The target is the chloroplast large ribosomal subunit protein bL17c from Chlorophyta: MKHRINVNRLGRDAAHRWSMLRTMVTQLIRHQRLRTTLPRAKELRRVADQMVTLGKKGDLSARRRATAVIRGDEEVRELFTTLAERYREREGGYTRVLKTFRRKNDAAPMAYIEFVDRPGEFRPARPPSLLPPIARQASG

The starting binder is an antibody Fv: VH: QVQLVQSGAEVKKPGSSVKVSCKASGYTFTDYNIHWVRQAPGQGLEWIGVIDPENDETAYNQKFKGRATITADKSTSTAYMELSSLRSEDTAVYYCARGPYPDDIGGEYADVWGQGTLVTVSS VL: QIQLTQSPSSLSASVGDRVTITCSASSSIVYLYWYQQKPGKAPKAWIYKTSNLESGVPSRFSGSGSGTDYTLTISSLQPEDFATYYCQQEYLQILTFGGGTKVEIK

This is the structural model for those sequences.
């Protein structure tokens, strides 16, 4: 049981972290930009990029998986409409993390996380590819 | 009563420096950012910079290219803005202003303003 | 980097008129803020986070917008609304102000 107790505690901590990330990705889709701790922003970047990939796929399997993560019908709709269209031509890297002032009280390192390629983004992301990958391989 | 009270008007010659003070009262000084904003006669508002008095983190408007120095003294609940190498175009009213209490969504603006300090730069 | 363009730079209107002031950002922003400034006085925070009125602001004022285009509206202009109105945005603690809109009462 000692071995299993440690494993169970890791599972509970992971479940709490996952529940927080689900709430945060929902808020990121809603607000397009979110302020949080730097470690949380880095974790959220991975989850948010995965969600945009699902939005771009657009099939029933992708919608089921996105709905299992995102905590709102409007945010799921936004993912499969506005966000999917915005990133149609981009292959990954849909969000970025930018450091900001430390939090009051505990001086925790803070960051903004935001979607790229928005009209008026603070820092332009790499331009999306205009050619499909197969055509790119044939270029000389 | 939340208040920001600034030092009095100053007349300066070109090339000199000015240091404007901003004394805060009625709240916990270290919990809020302090912004500095100026307004030349008949002109709009121009942001100079910000300080977090808790840890002295600062950010500045690039236009001032290191001429502005913003500091805070926790023991007196006072923020300072020093502008060096003064020019006639630095003639303006200088304001300090308090930012909002931070939240998880973010957003920075100036919710309480000082009365302003006229700095006149003339030869 | 982000520039805010207010329009018009000035206007003159009669008591009771509906007045609309616009603020356009060179880049998409999340929240816009509005200040009222009367001659010889410090600015006052007026509208925060796009649409929320500060305490004491009359309900005839409203704010709206998203992306790059934002408005401040006065539904029925009153004599005490004579002032200059500034918009402001924030990114990473850096504040940017619009050029201002002077509202004059006929």
């Amino acid at each position: 049981m000692k071995h299993r107790i440690n494993v169970n505690r890791l599972g509970r901590d992971a479940a709490h972290r996952w529940s927080m990330l689900r709430t945060m990705v929902t808020q990121l889709i809603r607000h397009q930009r979110l302020r949080t701790t730097l470690p949380r922003a880095k974790e959220l970047r991975r989850v948010a990029d995965q969600m945009v990939t699902l939005g771009k796929k657009g099939d029933l399997s992708a919608r089921r998986r996105a709905t299992a993560v995102i905590r709102g019908d409007e945010e799921v709709r936004e993912l499969f409409t506005t966000l999917a269209e915005r990133y149609r031509e981009r292959e990954g890297g849909y969000t970025r993390v930018l450091k900001t002032f430390r939090r009051k009280n505990d001086a925790a390192p803070m960051a903004y996380i935001e979607f790229v390629d928005r009209p008026g983004e603070f820092r332009p992301a790499r331009p999306p590819s205009l050619l499909p990958p197969i055509a790119r391989q044939a270029s000389g | 009563q939340v208040q920001l009270v600034q030092s009095g008007a100053e007349v300066k010659k070109p090339g000199s420096s000015v240091k404007v003070s901003c004394k805060a009262s009625g709240y916990t000084f270290t919990d809020y950012n302090i912004h500095w904003v100026r307004q030349a006669p008949g002109q709009g508002l121009e942001w100079i910079g910000v300080i977090d008095p808790e840890n002295d983190e600062t950010a500045y408007n690039q236009k001032f290219k290191g001429r502005a120095t913003i500091t805070a003294d926790k023991s007196t609940s006072t923020a300072y803005m020093e502008l060096s190498s003064l020019r006639s175009e630095d003639t303006a009213v200088y304001y300090c202003a308090r930012g909002p209490y931070p939240d998880d969504i973010g957003g920075e603006y100036a919710d309480v303003w000082g009365q302003g300090t006229l700095v006149t730069v003339s030869s | 980097q982000i520039q805010l363009t207010q329009s018009p730079s000035s206007l003159s209107a009669s008591v009771g008129d509906r007045v609309t002031i616009t603020c356009s950002a060179s880049s998409s922003i999340v929240y816009l803020y509005w200040y009222q400034q009367k001659p010889g006085k410090a600015p006052k925070a007026w509208i925060y986070k796009t649409s929320n009125l500060e305490s004491g602001v009359p309900s005839r004022f409203s704010g709206s917008g998203s992306g790059t285009d934002y408005t401040l509206t006065i539904s029925s202009l009153q004599p005490e609304d004579f002032a200059t109105y500034y918009c402001q945005q924030e990114y990473l603690q850096i504040l940017t102000f619009g050029g201002g809109t002077k509202v004059e009462i006929k």

Numbering is sequential along each chain. Binder residues are marked VH or VL, and all others belong to the target. The structures and binding changes described here are computational predictions, not experimental observations.

The site spans target strands and loops where basic side chains mix with hydrophobic ones. VH Val50, VH Asp52, VH Glu57 and VH Ala59 gather around Phe101, while Lys104 forms a salt bridge with VH Asp52 and a hydrogen bond with VH Asn33. VL Tyr91 and VL Leu92 rest on Leu98, and VL Glu90 pairs with Arg33.

The first variant has histidine in place of VH Glu57 and glutamate in place of VL Tyr91. In silico, its affinity declines sharply relative to the starting design. Originally, VH Glu57 hydrogen-bonds to the Arg102 backbone, and VL Tyr91 to Glu114. The variant has no reliable pose, but a glutamate facing Glu114 would plausibly trade a hydrogen bond for repulsion.

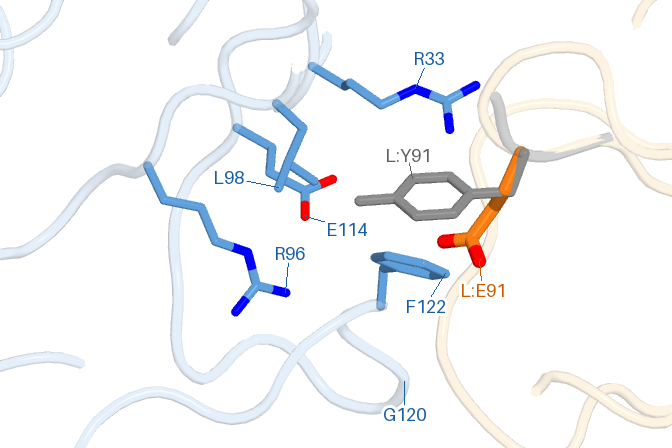
Glutamate (orange) in place of VL Tyr91 (gray) is laid onto the earlier pose, near target Leu98 and Glu114 (blue). Dashes in these pictures mark polar contacts in a single prediction; a bond that most other predictions lack is treated as absent in the text.

Aspartate in place of VH Glu54, with methionine in place of VL Tyr91, is predicted to compromise affinity severely. VH Glu54 lies against Lys104 and hydrogen-bonds to the Asn105 backbone, which a shorter acid may not reach. Methionine is hydrophobic but cannot replace the tyrosine's bond to Glu114. Without a dependable pose, either loss could be responsible.

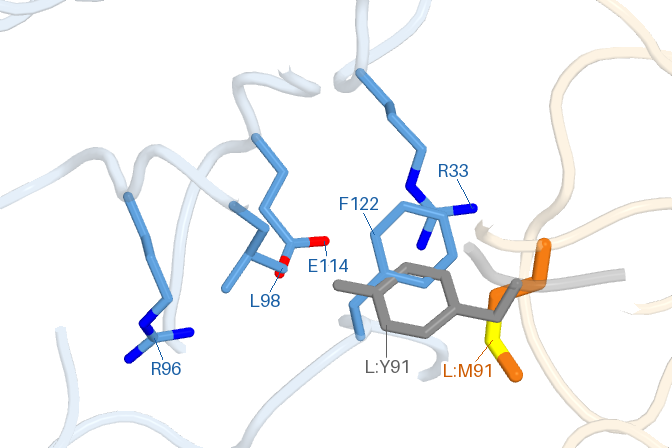
Methionine in place of VL Tyr91 is shown with target Arg33, Leu98 and Glu114.

With glutamate in place of VH Asp31 and phenylalanine in place of VL Tyr91, predicted binding is much weaker, and no clear pose emerges. VH Asp31 only grazes Lys104, whereas phenylalanine removes the hydroxyl that can bond to Glu114. This suggests that the ring alone is insufficient, although the accompanying change prevents a firm conclusion.

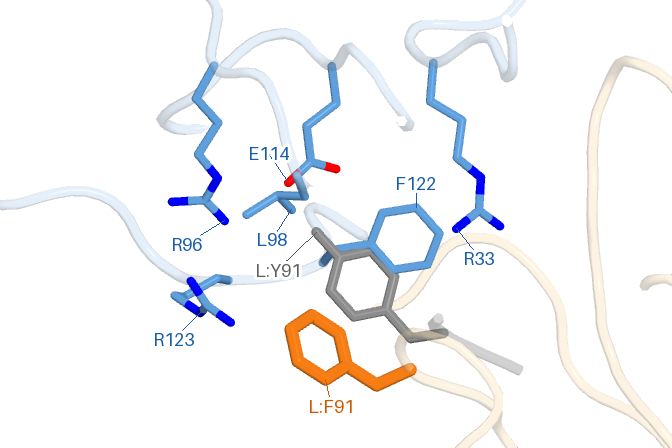
Phenylalanine in place of VL Tyr91 is shown with target Leu98, Glu114 and Phe122.

For aspartate in place of VH Thr30 and isoleucine in place of VH Thr58, the computed binding outlook is negative. The threonines merely brush Lys104 and Phe101, respectively, and the variant cannot be placed reliably, so contacts do not explain the decline. The starting design remains the current lead.

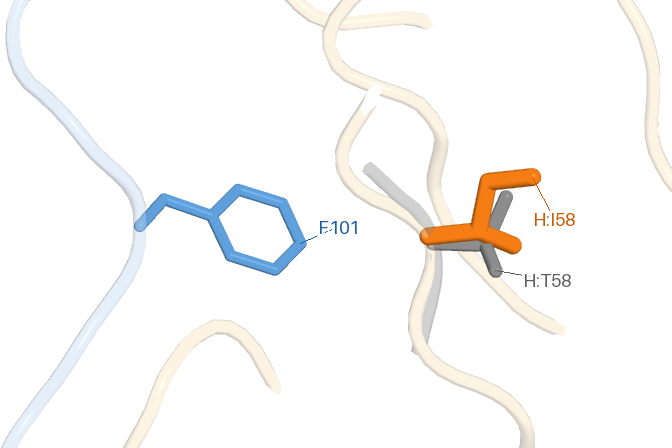
Isoleucine in place of VH Thr58 is laid onto the earlier pose beside target Phe101.

A variant with isoleucine in place of VH Thr58 and tyrosine in place of VH Asp104 is expected to bind more strongly, and becomes the current lead. The isoleucine stays at the margin of Phe101. Where the aspartate scarcely met Leu34 and Arg35, the tyrosine lies against Gln27 and Leu34 and makes a backbone-to-backbone hydrogen bond with Arg35. The VH Gly107 backbone also gains a bond to Tyr112. The ring's broader surface plausibly helps, though neither change is tested alone.

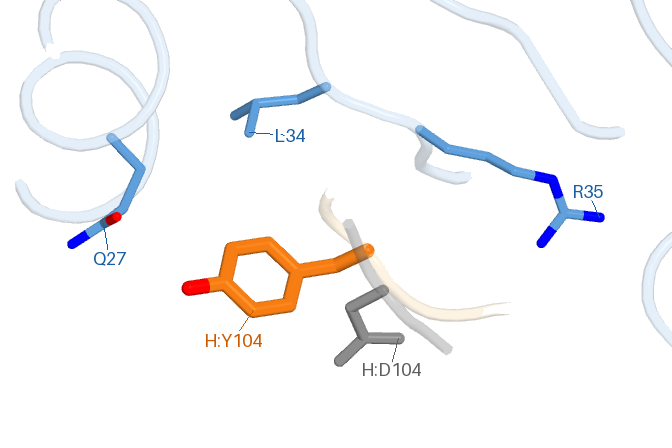
Tyrosine in place of VH Asp104 is shown with target Gln27, Leu34 and Arg35.

Next come aspartate in place of VH Tyr104 and serine in place of VL Ile29. In silico, affinity declines relative to the current lead. The aspartate keeps the backbone bond to Arg35 but loses the ring's packing, and the serine gives up a faint contact with Asp117. The pose shifts: VL Ser28 gains bonds to the Pro119 and Gly120 backbones, while VH Gly107 loses its bond to Tyr112.

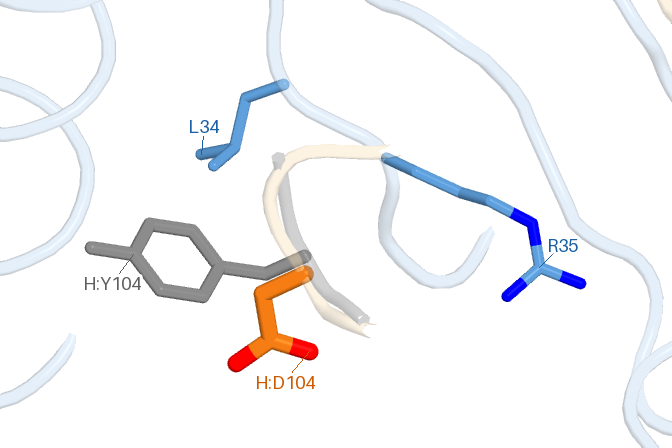
Aspartate in place of VH Tyr104 is shown near target Leu34 and Arg35, with the old binder laid onto the new pose.

Aspartate in place of VH Tyr104, paired with glycine in place of VL Gln93, is predicted to compromise affinity greatly. Besides removing the ring that covers Gln27 and Leu34, this removes a glutamine that hydrogen-bonds to Thr100 and leans on Phe101. Losing both supports may explain why no trustworthy pose is found.

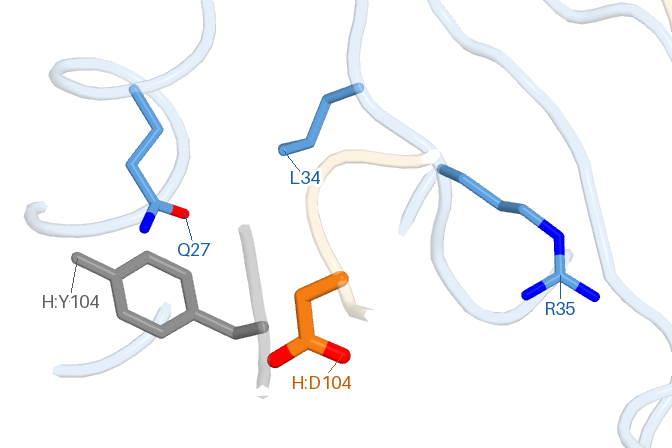
Aspartate in place of VH Tyr104 is shown with target Gln27, Leu34 and Arg35.

With tyrosine in place of VH Pro100 and aspartate in place of VH Tyr104, modelled binding is stronger, and both changes are carried forward. Neither residue at VH position 100 holds a steady target contact, yet the pose shifts. VH Asp104 now forms a salt bridge with Arg103 and a backbone hydrogen bond to Arg35, which also gains packing from VH Tyr101 and a backbone bond from VH Ile105. Some packing on Lys104 disappears, as does the bond from VH Glu57 to Arg102. Since the same aspartate accompanied declines earlier, replacing the proline may let the loop adopt a shape that suits the acid.

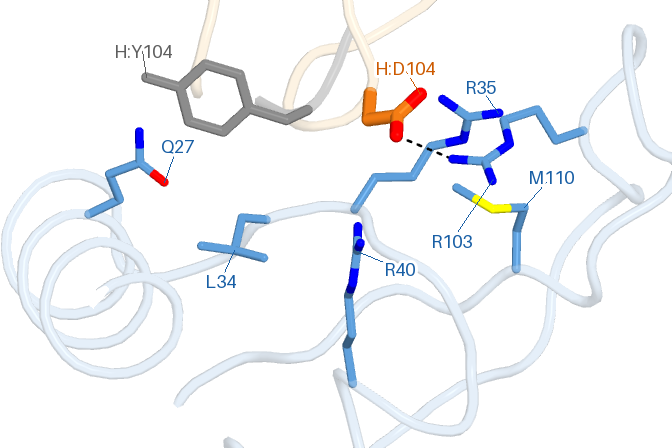
Aspartate in place of VH Tyr104 is shown with target Leu34, Arg35 and Arg103.

For tryptophan in place of both VH Asn33 and VH Asp104, the predicted binding outlook is strongly negative. The original small, polar side chains engage Lys104 and Arg103, respectively. Tryptophan cannot keep the salt bridge, and two bulky rings may crowd the interface, although there is no reliable pose to confirm this.

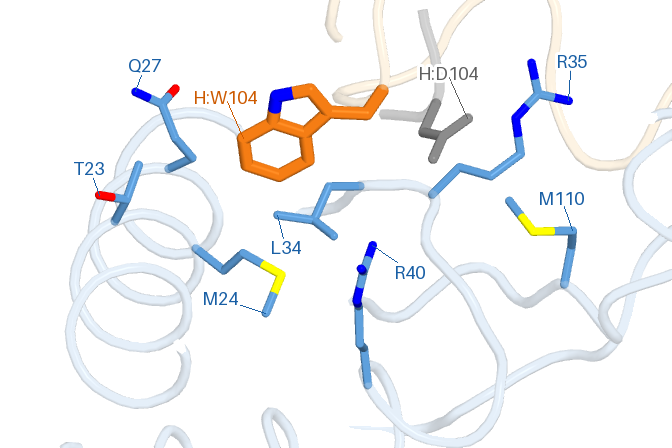
Tryptophan in place of VH Asp104 is shown with target Gln27, Leu34, Arg35 and Met110.

A variant with aspartate in place of VH Tyr101 and histidine in place of VL Ile29 is expected to bind less strongly. The histidine, like the isoleucine, remains peripheral. The new aspartate exchanges packing on Arg35 for a salt bridge, but VH Asp104 loses its bonds to both Arg35 and Arg103. A new charge pair, it seems, need not repay the contacts lost around it.

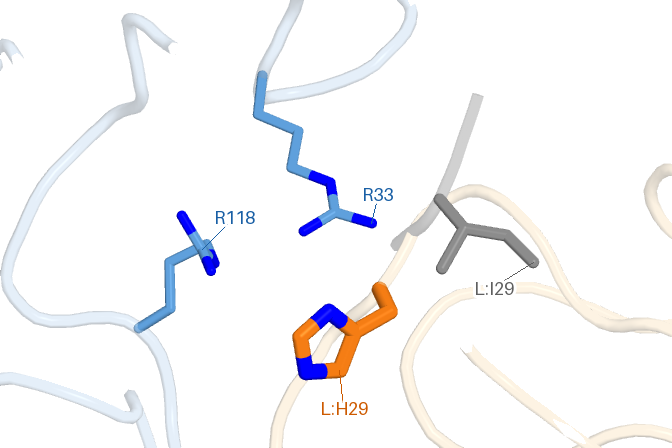
Histidine in place of VL Ile29 is shown with target Arg33 and Arg118.

Another variant has glutamate in place of VH Asp31 and tyrosine in place of VL Glu90. In silico, its affinity falls far below that of the current lead, and its pose is uncertain. VH Asp31 hardly reaches Lys104, whereas VL Glu90 hydrogen-bonds to Tyr112 in the lead. Disrupting that bond with a large ring is the likelier cause.

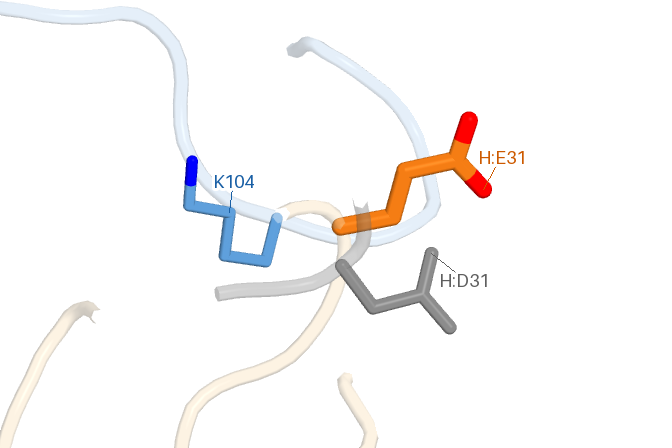
Glutamate in place of VH Asp31 is shown with target Lys104.

Glutamate in place of VL Val30, with phenylalanine in place of VL Glu90, is predicted to compromise affinity heavily. The first change puts a charge where valine sits against His31, and the second leaves no side-chain group to hydrogen-bond with Tyr112. No convincing pose results. Both aromatic replacements of VL Glu90 thus accompany large losses, though neither is isolated.

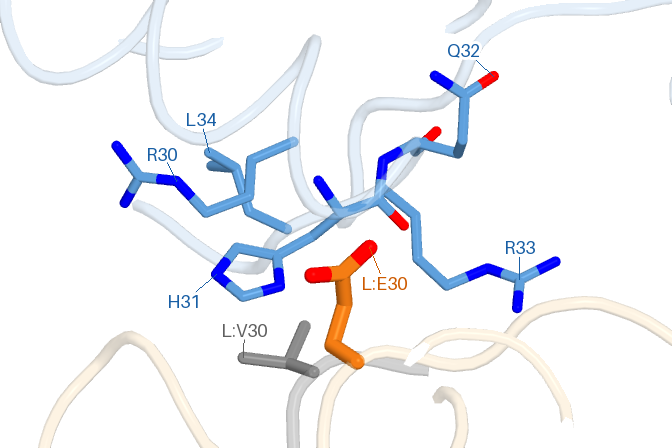
Glutamate in place of VL Val30 is laid onto the earlier pose near target His31, Arg33 and Leu34.

With lysine in place of VL Tyr91 and tryptophan in place of VL Gln93, computed binding is far weaker, with no settled pose. In the current lead, the tyrosine nestles among Arg33, Tyr112 and Phe122 while bonding to Glu114. Lysine could pair with that acid, but it lacks the ring and may repel Arg33. Tryptophan may also be too large for the glutamine's place against Thr100 and Phe101.

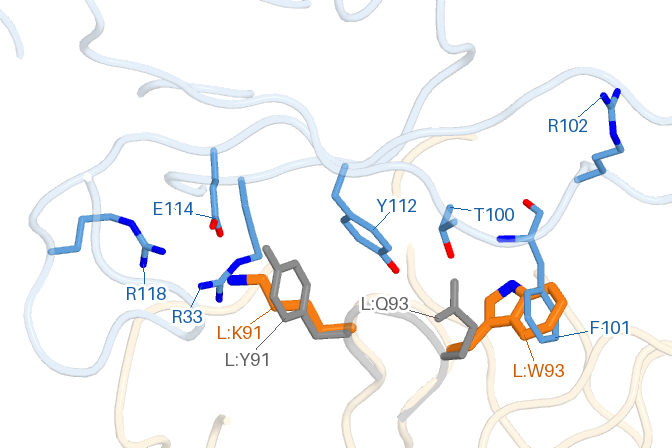
Lysine in place of VL Tyr91 and tryptophan in place of VL Gln93 are laid onto the earlier pose near target Thr100, Phe101, Tyr112 and Glu114.

For serine in place of VL Ile29 and glycine in place of VL Gln93, the predicted binding outlook is positive, and both are kept. The serine, like its predecessor, only skims His31 and Arg33. Glycine forfeits the hydrogen bond to Thr100 and most contact with Phe101. Elsewhere, however, VH Ala59 settles against Phe101, VL Val30 reaches Leu34, and the VH Asp103 backbone bonds to Arg35. Smaller side chains may allow these neighbours a closer fit. Each change appeared earlier in a poorer variant, so its effect seems to depend on the surrounding sequence.

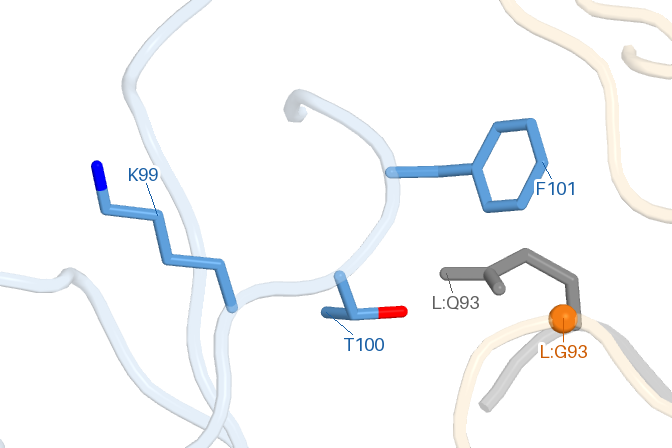
Glycine in place of VL Gln93 is shown with target Lys99, Thr100 and Phe101.

This variant is the best overall and is predicted to bind far better than the start. It carries VH Ile58, VH Tyr100, VL Ser29 and VL Gly93: VH: QVQLVQSGAEVKKPGSSVKVSCKASGYTFTDYNIHWVRQAPGQGLEWIGVIDPENDEIAYNQKFKGRATITADKSTSTAYMELSSLRSEDTAVYYCARGYYPDDIGGEYADVWGQGTLVTVSS VL: QIQLTQSPSSLSASVGDRVTITCSASSSSVYLYWYQQKPGKAPKAWIYKTSNLESGVPSRFSGSGSGTDYTLTISSLQPEDFATYYCQQEYLGILTFGGGTKVEIK

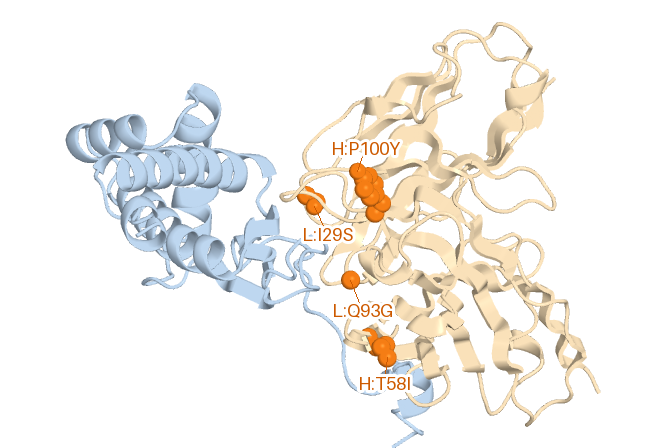
The final complex shows the target in pale blue and the binder in pale orange, with side chains that differ from the start as orange spheres.

None of the retained side chains makes substantial contact, so they probably act by positioning others. The predictions favor tyrosine at VL 91, with a ring for packing and a hydroxyl for Glu114. They favor glutamate at VL 90 for Tyr112, and retain hydrophobic VL Leu92 and VL Ile94 against Phe122. In the preferred pose, compact VH Val50 and VH Ala59 cover Phe101, polar VH Asn33 and VH Asp52 hold Lys104, and VH Asp104 pairs with Arg103. Arg35 takes the ring of VH Tyr101 and backbone bonds from VH 103 to 105.

Although every change was tested with a partner, the predictions argue against replacing VL Tyr91, putting aromatics at VL 90, introducing tryptophan at the polar contacts tried, or adding an acid simply because a target arginine lies nearby.